# Fitting a nanobody to the helical face of a sulfur relay protein

The site on this TusE/DsrC/DsvC family sulfur relay protein posed a problem of mixed chemistry. Its mostly helical surface placed aromatic rings beside acidic, basic and amide side chains. A binder had to cover the nonpolar patches without stripping water from polar groups and leaving them unpaired.

Target sequence: MSEARATADTLLIEGTEYRLDQGGYLLDSSCWTKGFAEAMAVKESLQLNPEHWQLIEFARNHYFRYDDTPAMRVLVKWTRKQFGNENGNSRYLYRLFPEGPGKQLSLLAGLPKPVSCI

Starting nanobody: QVQLVESGGGSVQAGGSLRLSCAASGKPYSSMFIGWFRQAPGKEREGVAALSWITGRTYYADSVKGRFTVSLDNAKNTVYLQMNSLKPEDTALYYCAAAPVFDGGEIRPEEFDYWGQGTQVTVSA

Co-folded model of the target and the binder:
Amino acid sequence: MSEARATADTLLIEGTEYRLDQGGYLLDSSCWTKGFAEAMAVKESLQLNPEHWQLIEFARNHYFRYDDTPAMRVLVKWTRKQFGNENGNSRYLYRLFPEGPGKQLSLLAGLPKPVSCI
Amino acid sequence: QVQLVESGGGSVQAGGSLRLSCAASGKPYSSMFIGWFRQAPGKEREGVAALSWITGRTYYADSVKGRFTVSLDNAKNTVYLQMNSLKPEDTALYYCAAAPVFDGGEIRPEEFDYWGQGTQVTVSA
């Protein structure tokens, strides 16, 4: 089976076409924009705050460095470092991403479906 | 393709101010960061300042901290470099550049993928 992901849907935002896979994840992470993230936030019923944007930036840096989305353990560790020990846990991440931190972060950051969608 | 166009260079006396602009076009997925660089005659290109498109976080070389400010105008897809208290040592060709990854360390030209053509800044004593 091919490892390449096929287009299952297309999202048009202010004249820009974004191709999505079957799960709704952006096929080409290189086409991502803040506008895409904002449109996805509306679809996900999220209001993006500064912490959301910092996590989106982290996830994208991680992906382009390591060719992989950050695992939950990586997210928790980074969150602890950046937002303090009280917030370095999965409970805090679920407050930011109620439908699943790995899932919603990848949706917003224009990254592939994470290996472990929680 | 990302295209970057600098403007706003010119000549000023020491102590003066200039604002440079870097207009970005295209779809820069890999360009979460915009950096400002400069190259004086006979010297290597050096990093001056950087900004995250995503978070608005800014970074500065020690030589310009407190004097230069980088900012973003999202509506115009333009990054600005406000240069105050200019010194003759700031005379250089100034470039903006874009990179996919930047972790807040040294602003190094080899990590930037897309470059403008440059704008000259000349500061007379």
């Amino acid at each position: 089976m091919s490892e390449a992901r096929a287009t299952a849907d297309t999202l048009l935002i202010e004249g820009t076409e974004y191709r999505l896979d079957q799960g709704g994840y952006l096929l080409d992470s290189s086409c991502w924009t803040k506008g895409f993230a904002e449109a996805m936030a509306v679809k996900e019923s999220l209001q993006l705050n500064p912490e959301h944007w910092q996590l989106i930036e982290f996830a994208r840096n991680h992906y382009f460095r390591y060719d992989d989305t950050p695992a939950m353990r990586v997210l928790v560790k980074w969150t602890r470092k950046q937002f303090g020990n009280e917030n370095g846990n999965s409970r805090y991440l679920y407050r930011l991403f109620p439908e699943g931190p790995g899932k919603q972060l990848s949706l917003l950051a224009g990254l592939p479906k994470p290996v472990s969608c929680i | 393709q990302v295209q970057l166009v600098e403007s706003g260079g010119g000549s000023v006396q020491a102590g003066g101010s200039l604002r440079l602009s870097c207009a970005a076009s295209g779809k820069p997925y890999s360009s979460m960061f915009i950096g400002w660089f400069r190259q004086a005659p006979g010297k290597e290109r050096e990093g001056v300042a950087a900004l995250s498109w995503i978070t608005g976080r800014t970074y500065y070389a020690d030589s310009v901290k407190g004097r230069f400010t980088v900012s973003l105008d999202n509506a115009k897809n333009t990054v600005y470099l406000q240069m105050n208290s200019l010194k003759p040592e700031d005379t250089a060709l100034y470039y903006c550049a874009a990179a996919p990854v930047f972790d807040g360390g040294e602003i190094r030209p080899e990590e930037f993928d897309y470059w403008g053509q440059g704008t000259q800044v000349t500061v007379s004593a």

All structures were computed, and each edit's effect was inferred from those predictions rather than measured. Numbering runs sequentially along each chain, not by an antibody scheme. Each mutant was built on the baseline, the best design up to that point, and compared with it.

## 1. F102P

F102P ranked lower than the starting design. Binder F102, in CDR3, had only grazed target N61, yet the mutant could not be docked reliably. So light a contact hardly explained the result, though proline may have constrained the loop unfavorably.

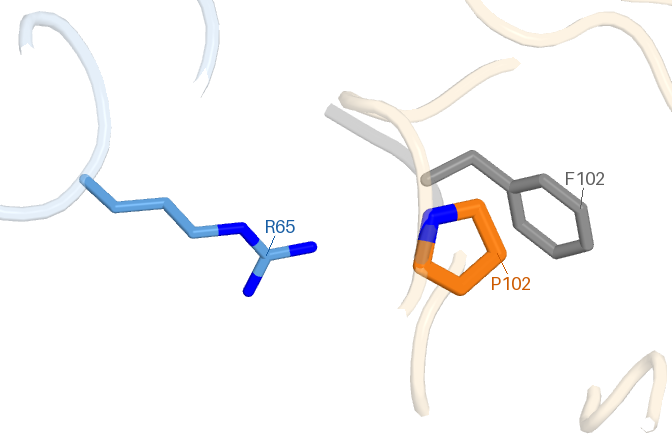
F102P near target R65, with the old side chain gray, the new one orange and target residues blue. Here and below, any dashes link polar atoms that lie close in one sampled model; the text counts only contacts that most of the models share.

## 2. T55K

With T55K, predicted binding was sharply reduced. In CDR2, T55 had rested against target W53, Q54 and E57 and hydrogen-bonded to E57. Lysine offered that glutamate an opposite charge, but no dependable complex emerged, suggesting that a compact fit mattered more.

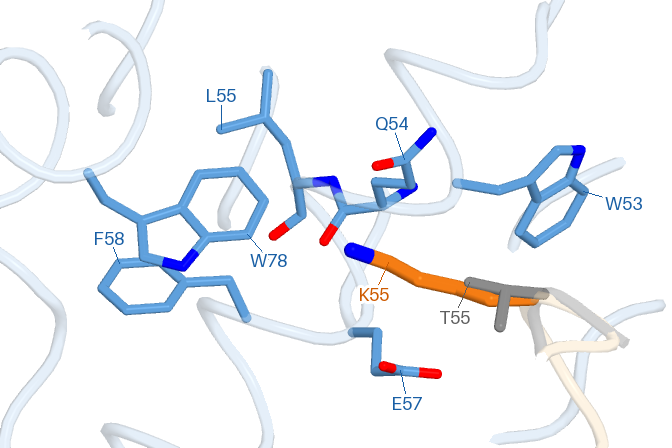
T55K overlaid on the earlier pose, with target W53, Q54 and E57.

## 3. Y29R

Y29R left predicted binding essentially unchanged and was not kept. The CDR1 tyrosine had brushed target W32 and R60, and arginine brushed S30, C31 and W32. Binder M32 gained packing while F33 and I54 lost some, apparently an even trade.

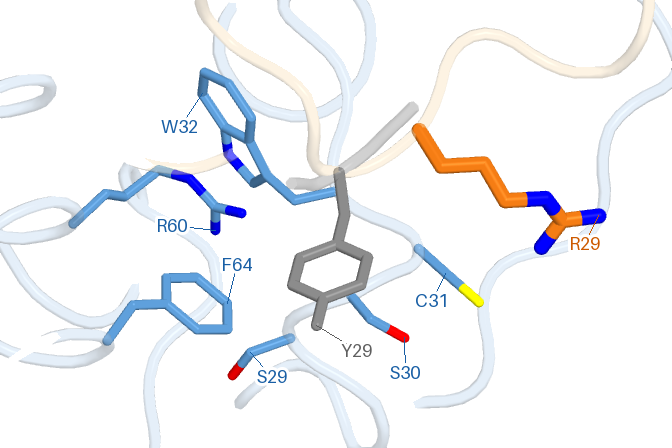
Y29R beside target S30, C31, W32 and R60.

## 4. S52D

S52D ranked far lower. The CDR2 serine had hydrogen-bonded to target E57, and the mutant had no trustworthy placement. Aspartate put a negative charge beside another, so repulsion was a likely cause.

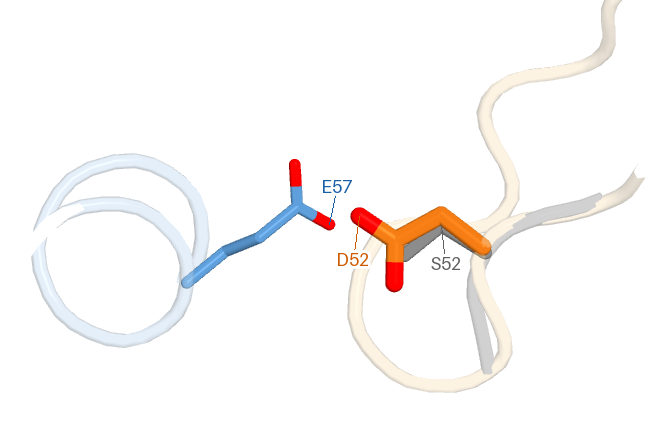
S52D overlaid on the earlier pose, with target E57.

## 5. Y29H, S52T and T55I

Together, Y29H, S52T and T55I greatly reduced predicted binding, and the pose became uncertain. Binder Y29 had been peripheral, but S52 and T55 had both hydrogen-bonded to target E57. Threonine added bulk at 52 and isoleucine removed the hydroxyl at 55, either of which could have disturbed that arrangement.

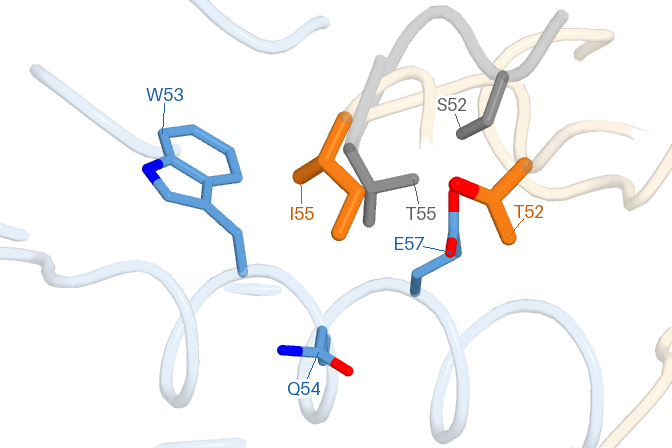
T55I and S52T with target W53, Q54 and E57.

## 6. K27I, Y29V and D103G

The mutant carrying K27I, Y29V and D103G ranked far below the baseline and docked unreliably. Both CDR1 residues had touched the target only lightly, whereas D103, in CDR3, had formed a salt bridge with target R65. Losing that pairing was a plausible cause, although D103G was never tested alone.

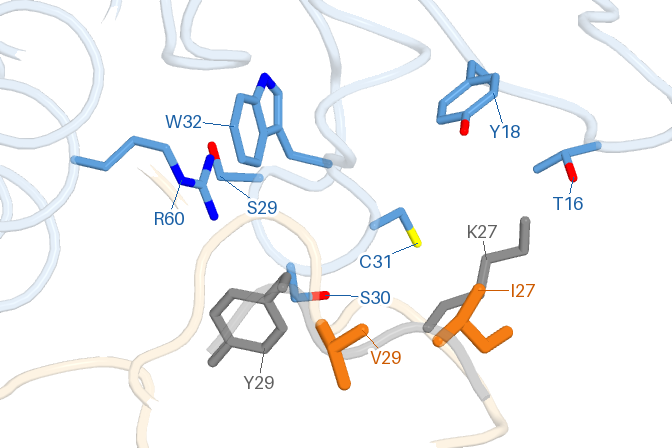
Y29V and K27I overlaid on the earlier pose, near target S30, W32 and R60.

## 7. K27H, S52W and I54L

Predicted binding fell steeply with K27H, S52W and I54L, leaving no credible pose. In CDR2, I54 had nestled against target W32, W53 and E57, its backbone hydrogen-bonded to K34. Leucine changed that shape, while tryptophan at 52 replaced a small partner of E57 with a bulky ring. Crowding was possible, but the edits could not be separated.

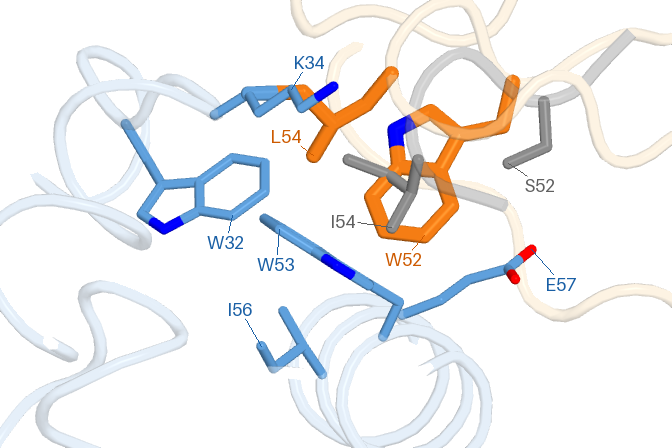
I54L and S52W among target W32, K34, W53 and E57.

## 8. K27G

K27G ranked about level with the baseline, which was retained. The lysine had skimmed target S30, and glycine made no lasting contact. This side chain evidently contributed little.

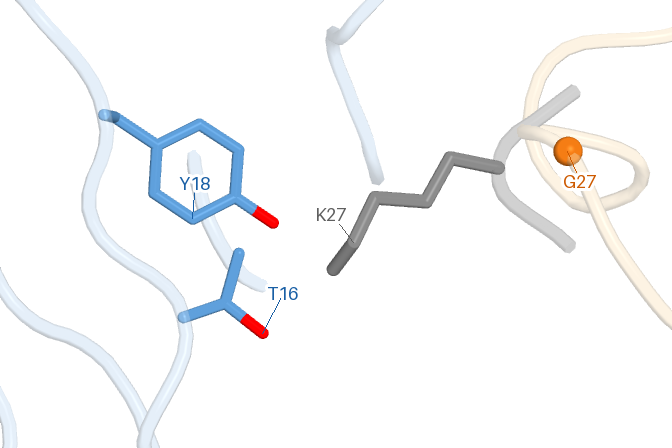
K27G near target T16 and Y18.

## 9. Y29H

With Y29H alone, predicted binding was about unchanged, and the edit was set aside. Histidine lightly touched target W32, T33 and K34. Around target E57, binder M32 gained packing and I54 lost it, while the F102 backbone gained a hydrogen bond to target N61. This tolerance pointed to the CDR2 edits as the likelier trouble in mutant 5.

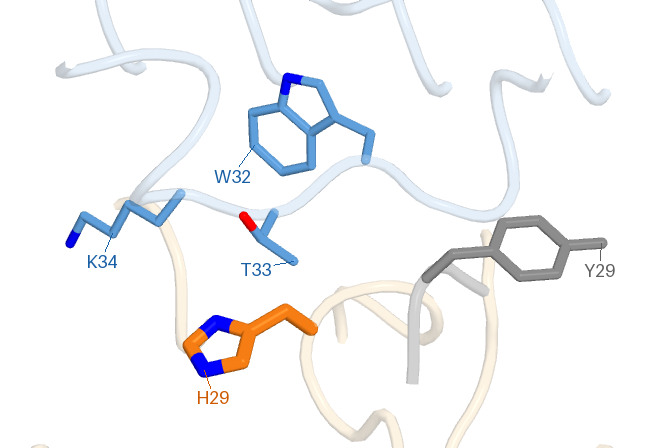
Y29H near target W32, T33 and K34, with the old binder overlaid on the new pose.

## 10. K27Y, I54V and F102H

Combining K27Y, I54V and F102H gave a much lower rank and no reliable complex. Binder K27 and F102 had made only marginal contacts. Valine shortened the side chain lying against target W32 and W53 and may have left a gap, though the other edits could also have contributed.

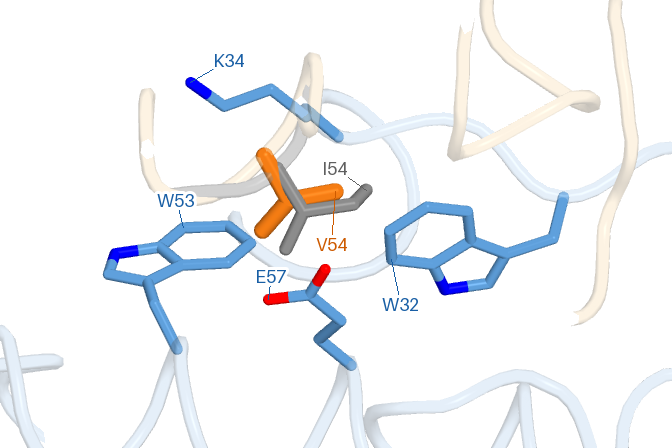
I54V with target W32, K34, W53 and E57.

## 11. Y29V, S52L and F102Y

Y29V, S52L and F102Y together reduced predicted binding severely, and the mutant could not be placed with confidence. Leucine could not reproduce the serine's hydrogen bond to target E57 and needed more room. That made it a suspect, without clearing the edits at the two lightly engaged positions.

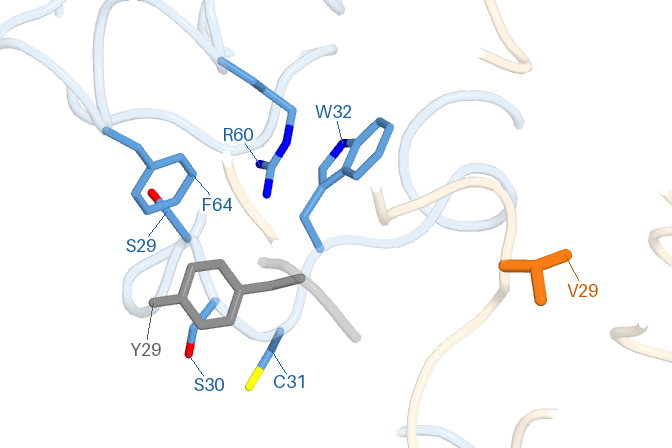
Y29V overlaid on the earlier pose, near target W32, R60 and F64.

## 12. V101K

V101K improved predicted binding and became the baseline. In CDR3, valine had leaned on target R65 alone, but lysine reached across N61, F64 and R65. Binder P28 also settled against target C31, and the F102 backbone hydrogen-bonded to N61. Lysine formed no salt bridge, so the benefit probably came from its reach rather than its charge.

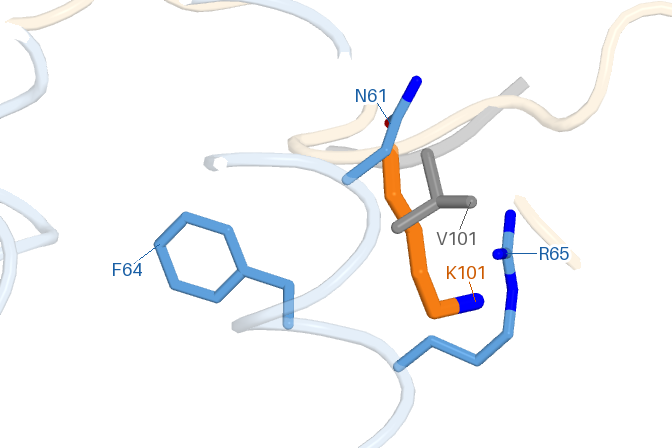
V101K with target N61, F64 and R65.

## 13. P100W

P100W ranked higher and was carried forward. This CDR3 proline had scarcely met target N61 and F64, whereas tryptophan lay against S30 and F64. Its broad ring presumably covered nonpolar surface that proline had left exposed.

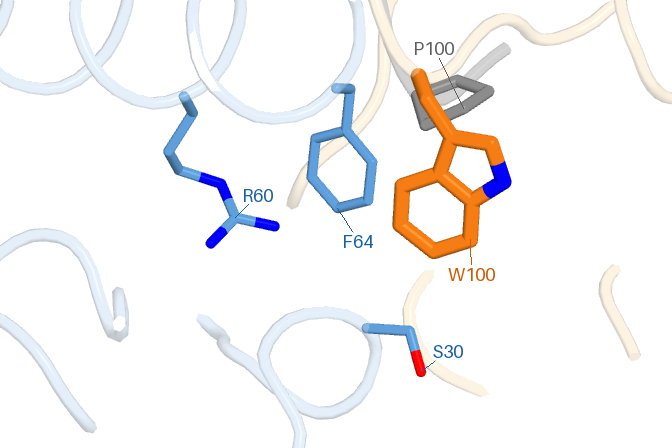
P100W with target S30, R60 and F64.

## 14. S31H, F33Y and I54L

The S31H, F33Y and I54L mutant ranked far lower, with its pose unresolved. In CDR1, S31 had contacted target W32, and F33 had covered E57 and N61. Both edits enlarged side chains already at the interface, and leucine again reshaped position 54. Any of the three might have spoiled the fit.

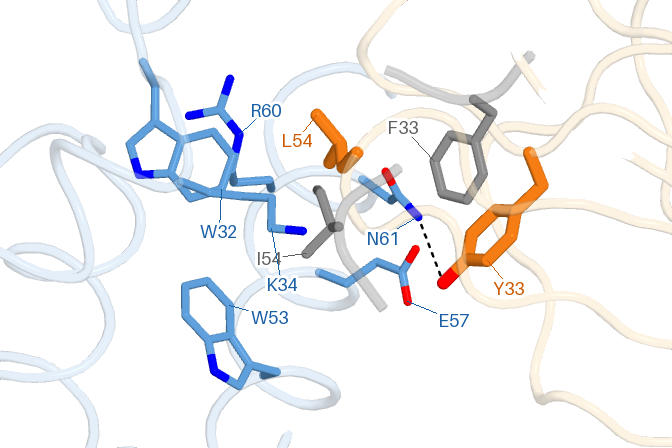
I54L and F33Y with target W32, W53, E57 and N61.

## 15. F33W, S52G and F102P

With F33W, S52G and F102P, predicted binding improved greatly, and this mutant became the baseline. The pose shifted. Binder W33 lay against target E57, while G52 gave up the serine's hydrogen bond and only grazed that glutamate. Binder P102 sat among target F58, N61, H62 and R65, with a backbone hydrogen bond to W78.

Binder S31 left target W32 and hydrogen-bonded to R60 and N61, and the T55 backbone gained a bond to E57. Binder W100 lost its packing with target S30, as did K101 with N61.

No edit could be credited alone. F102P had ranked lower in mutant 1, so its effect apparently depended on the surrounding sequence. Glycine may have made room for the shift, which would fit the poor showing of every mutant with a larger residue at 52.

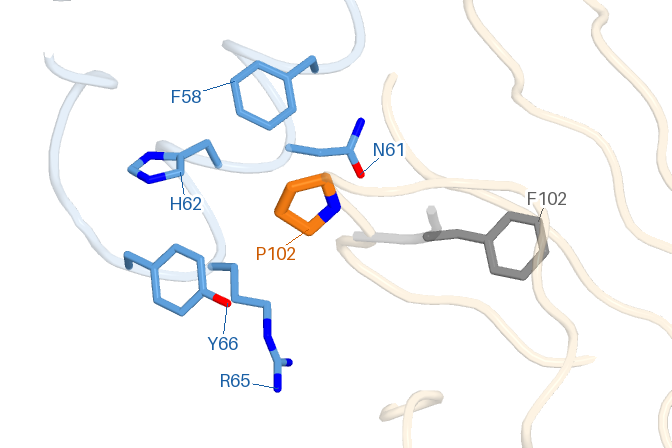
F102P among target F58, N61, H62 and R65, with the old binder overlaid on the new pose.

## 16. I54K

I54K sharply reduced predicted binding, and no convincing pose remained. Isoleucine had fitted against target W32, W53 and E57, with backbone bonds to K34 and E57. A charged, flexible chain probably suited this aromatic patch poorly, despite the nearby glutamate.

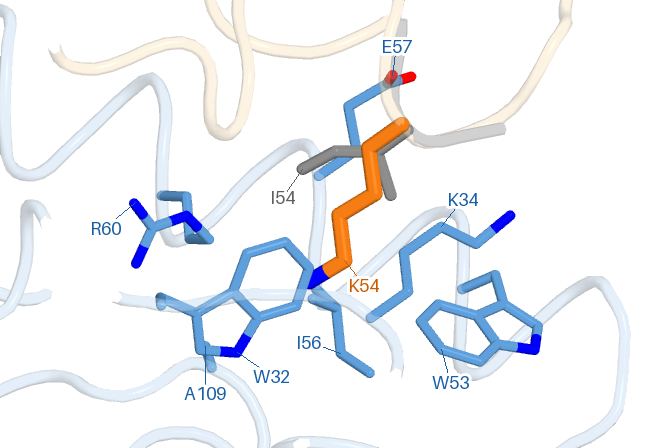
I54K overlaid on the earlier pose, with target W32, K34, W53 and E57.

## 17. W100Y

W100Y left the rank essentially unchanged, so tryptophan stayed. In the shifted pose, both residues covered target N61, F64 and R65. Either aromatic ring seemed sufficient.

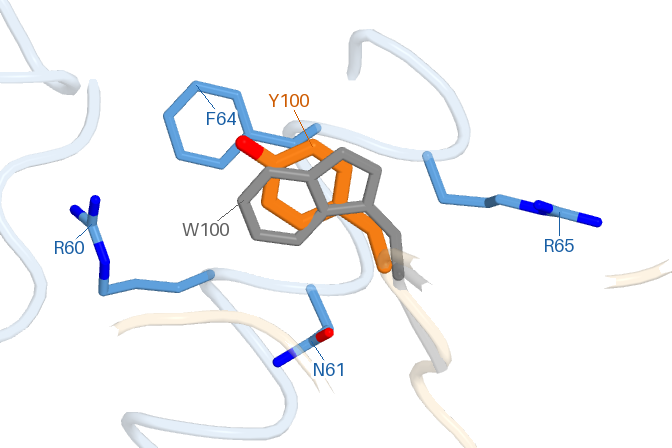
W100Y with target N61, F64 and R65.

## 18. W33Y, K101S and P102L

W33Y, K101S and P102L together ranked far below the baseline. Binder Y33 still touched target E57 and added a hydrogen bond to it. However, S101 lost the lysine's backbone bond to N61 and merely brushed R65, and L102 kept none of proline's contacts. New contacts elsewhere, including a salt bridge from binder D103 to target K81, did not compensate. The CDR3 losses were the likeliest cause.

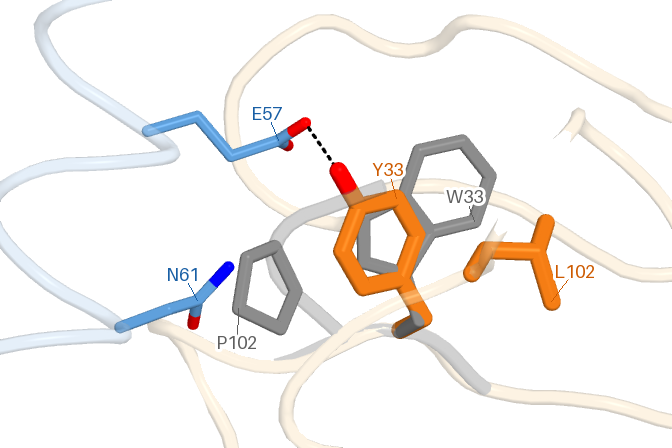
P102L and W33Y near target E57 and N61, with the old binder overlaid on the new pose.

## What the predictions favored

The best design was mutant 15, carrying F33W, S52G, P100W, V101K and F102P. It ranked far above the start, with a confidently predicted interface.

Final sequence: QVQLVESGGGSVQAGGSLRLSCAASGKPYSSMWIGWFRQAPGKEREGVAALGWITGRTYYADSVKGRFTVSLDNAKNTVYLQMNSLKPEDTALYYCAAAWKPDGGEIRPEEFDYWGQGTQVTVSA

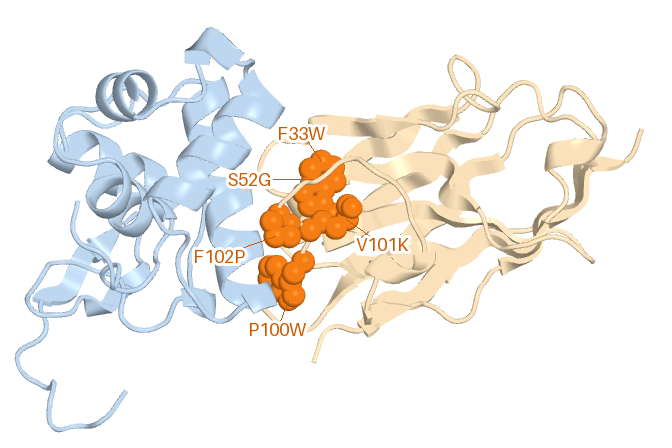
The final complex, with the target pale blue, the binder pale orange and the changed side chains as orange spheres.

Around target E57, the predictions favored an aromatic at binder 33, a very small residue at 52 and the compact hydroxyl of T55, with binder R57 supplying a salt bridge. Isoleucine at 54 suited the neighboring target tryptophans, W32 and W53.

Around target N61, F64 and R65, they favored tryptophan or tyrosine at binder 100, lysine at 101 and, alongside the other retained edits, proline at 102. Binder S31 hydrogen-bonded to target R60 and N61, and binder D113 paired with R65. Positions 27 and 29 tolerated the single edits tried but gained nothing.

The clearest things to avoid were new charges at binder 52, 54 or 55, even those opposite to target E57. Bulk at 52 and reshaping at 54 also looked unfavorable, though that evidence came from combined edits.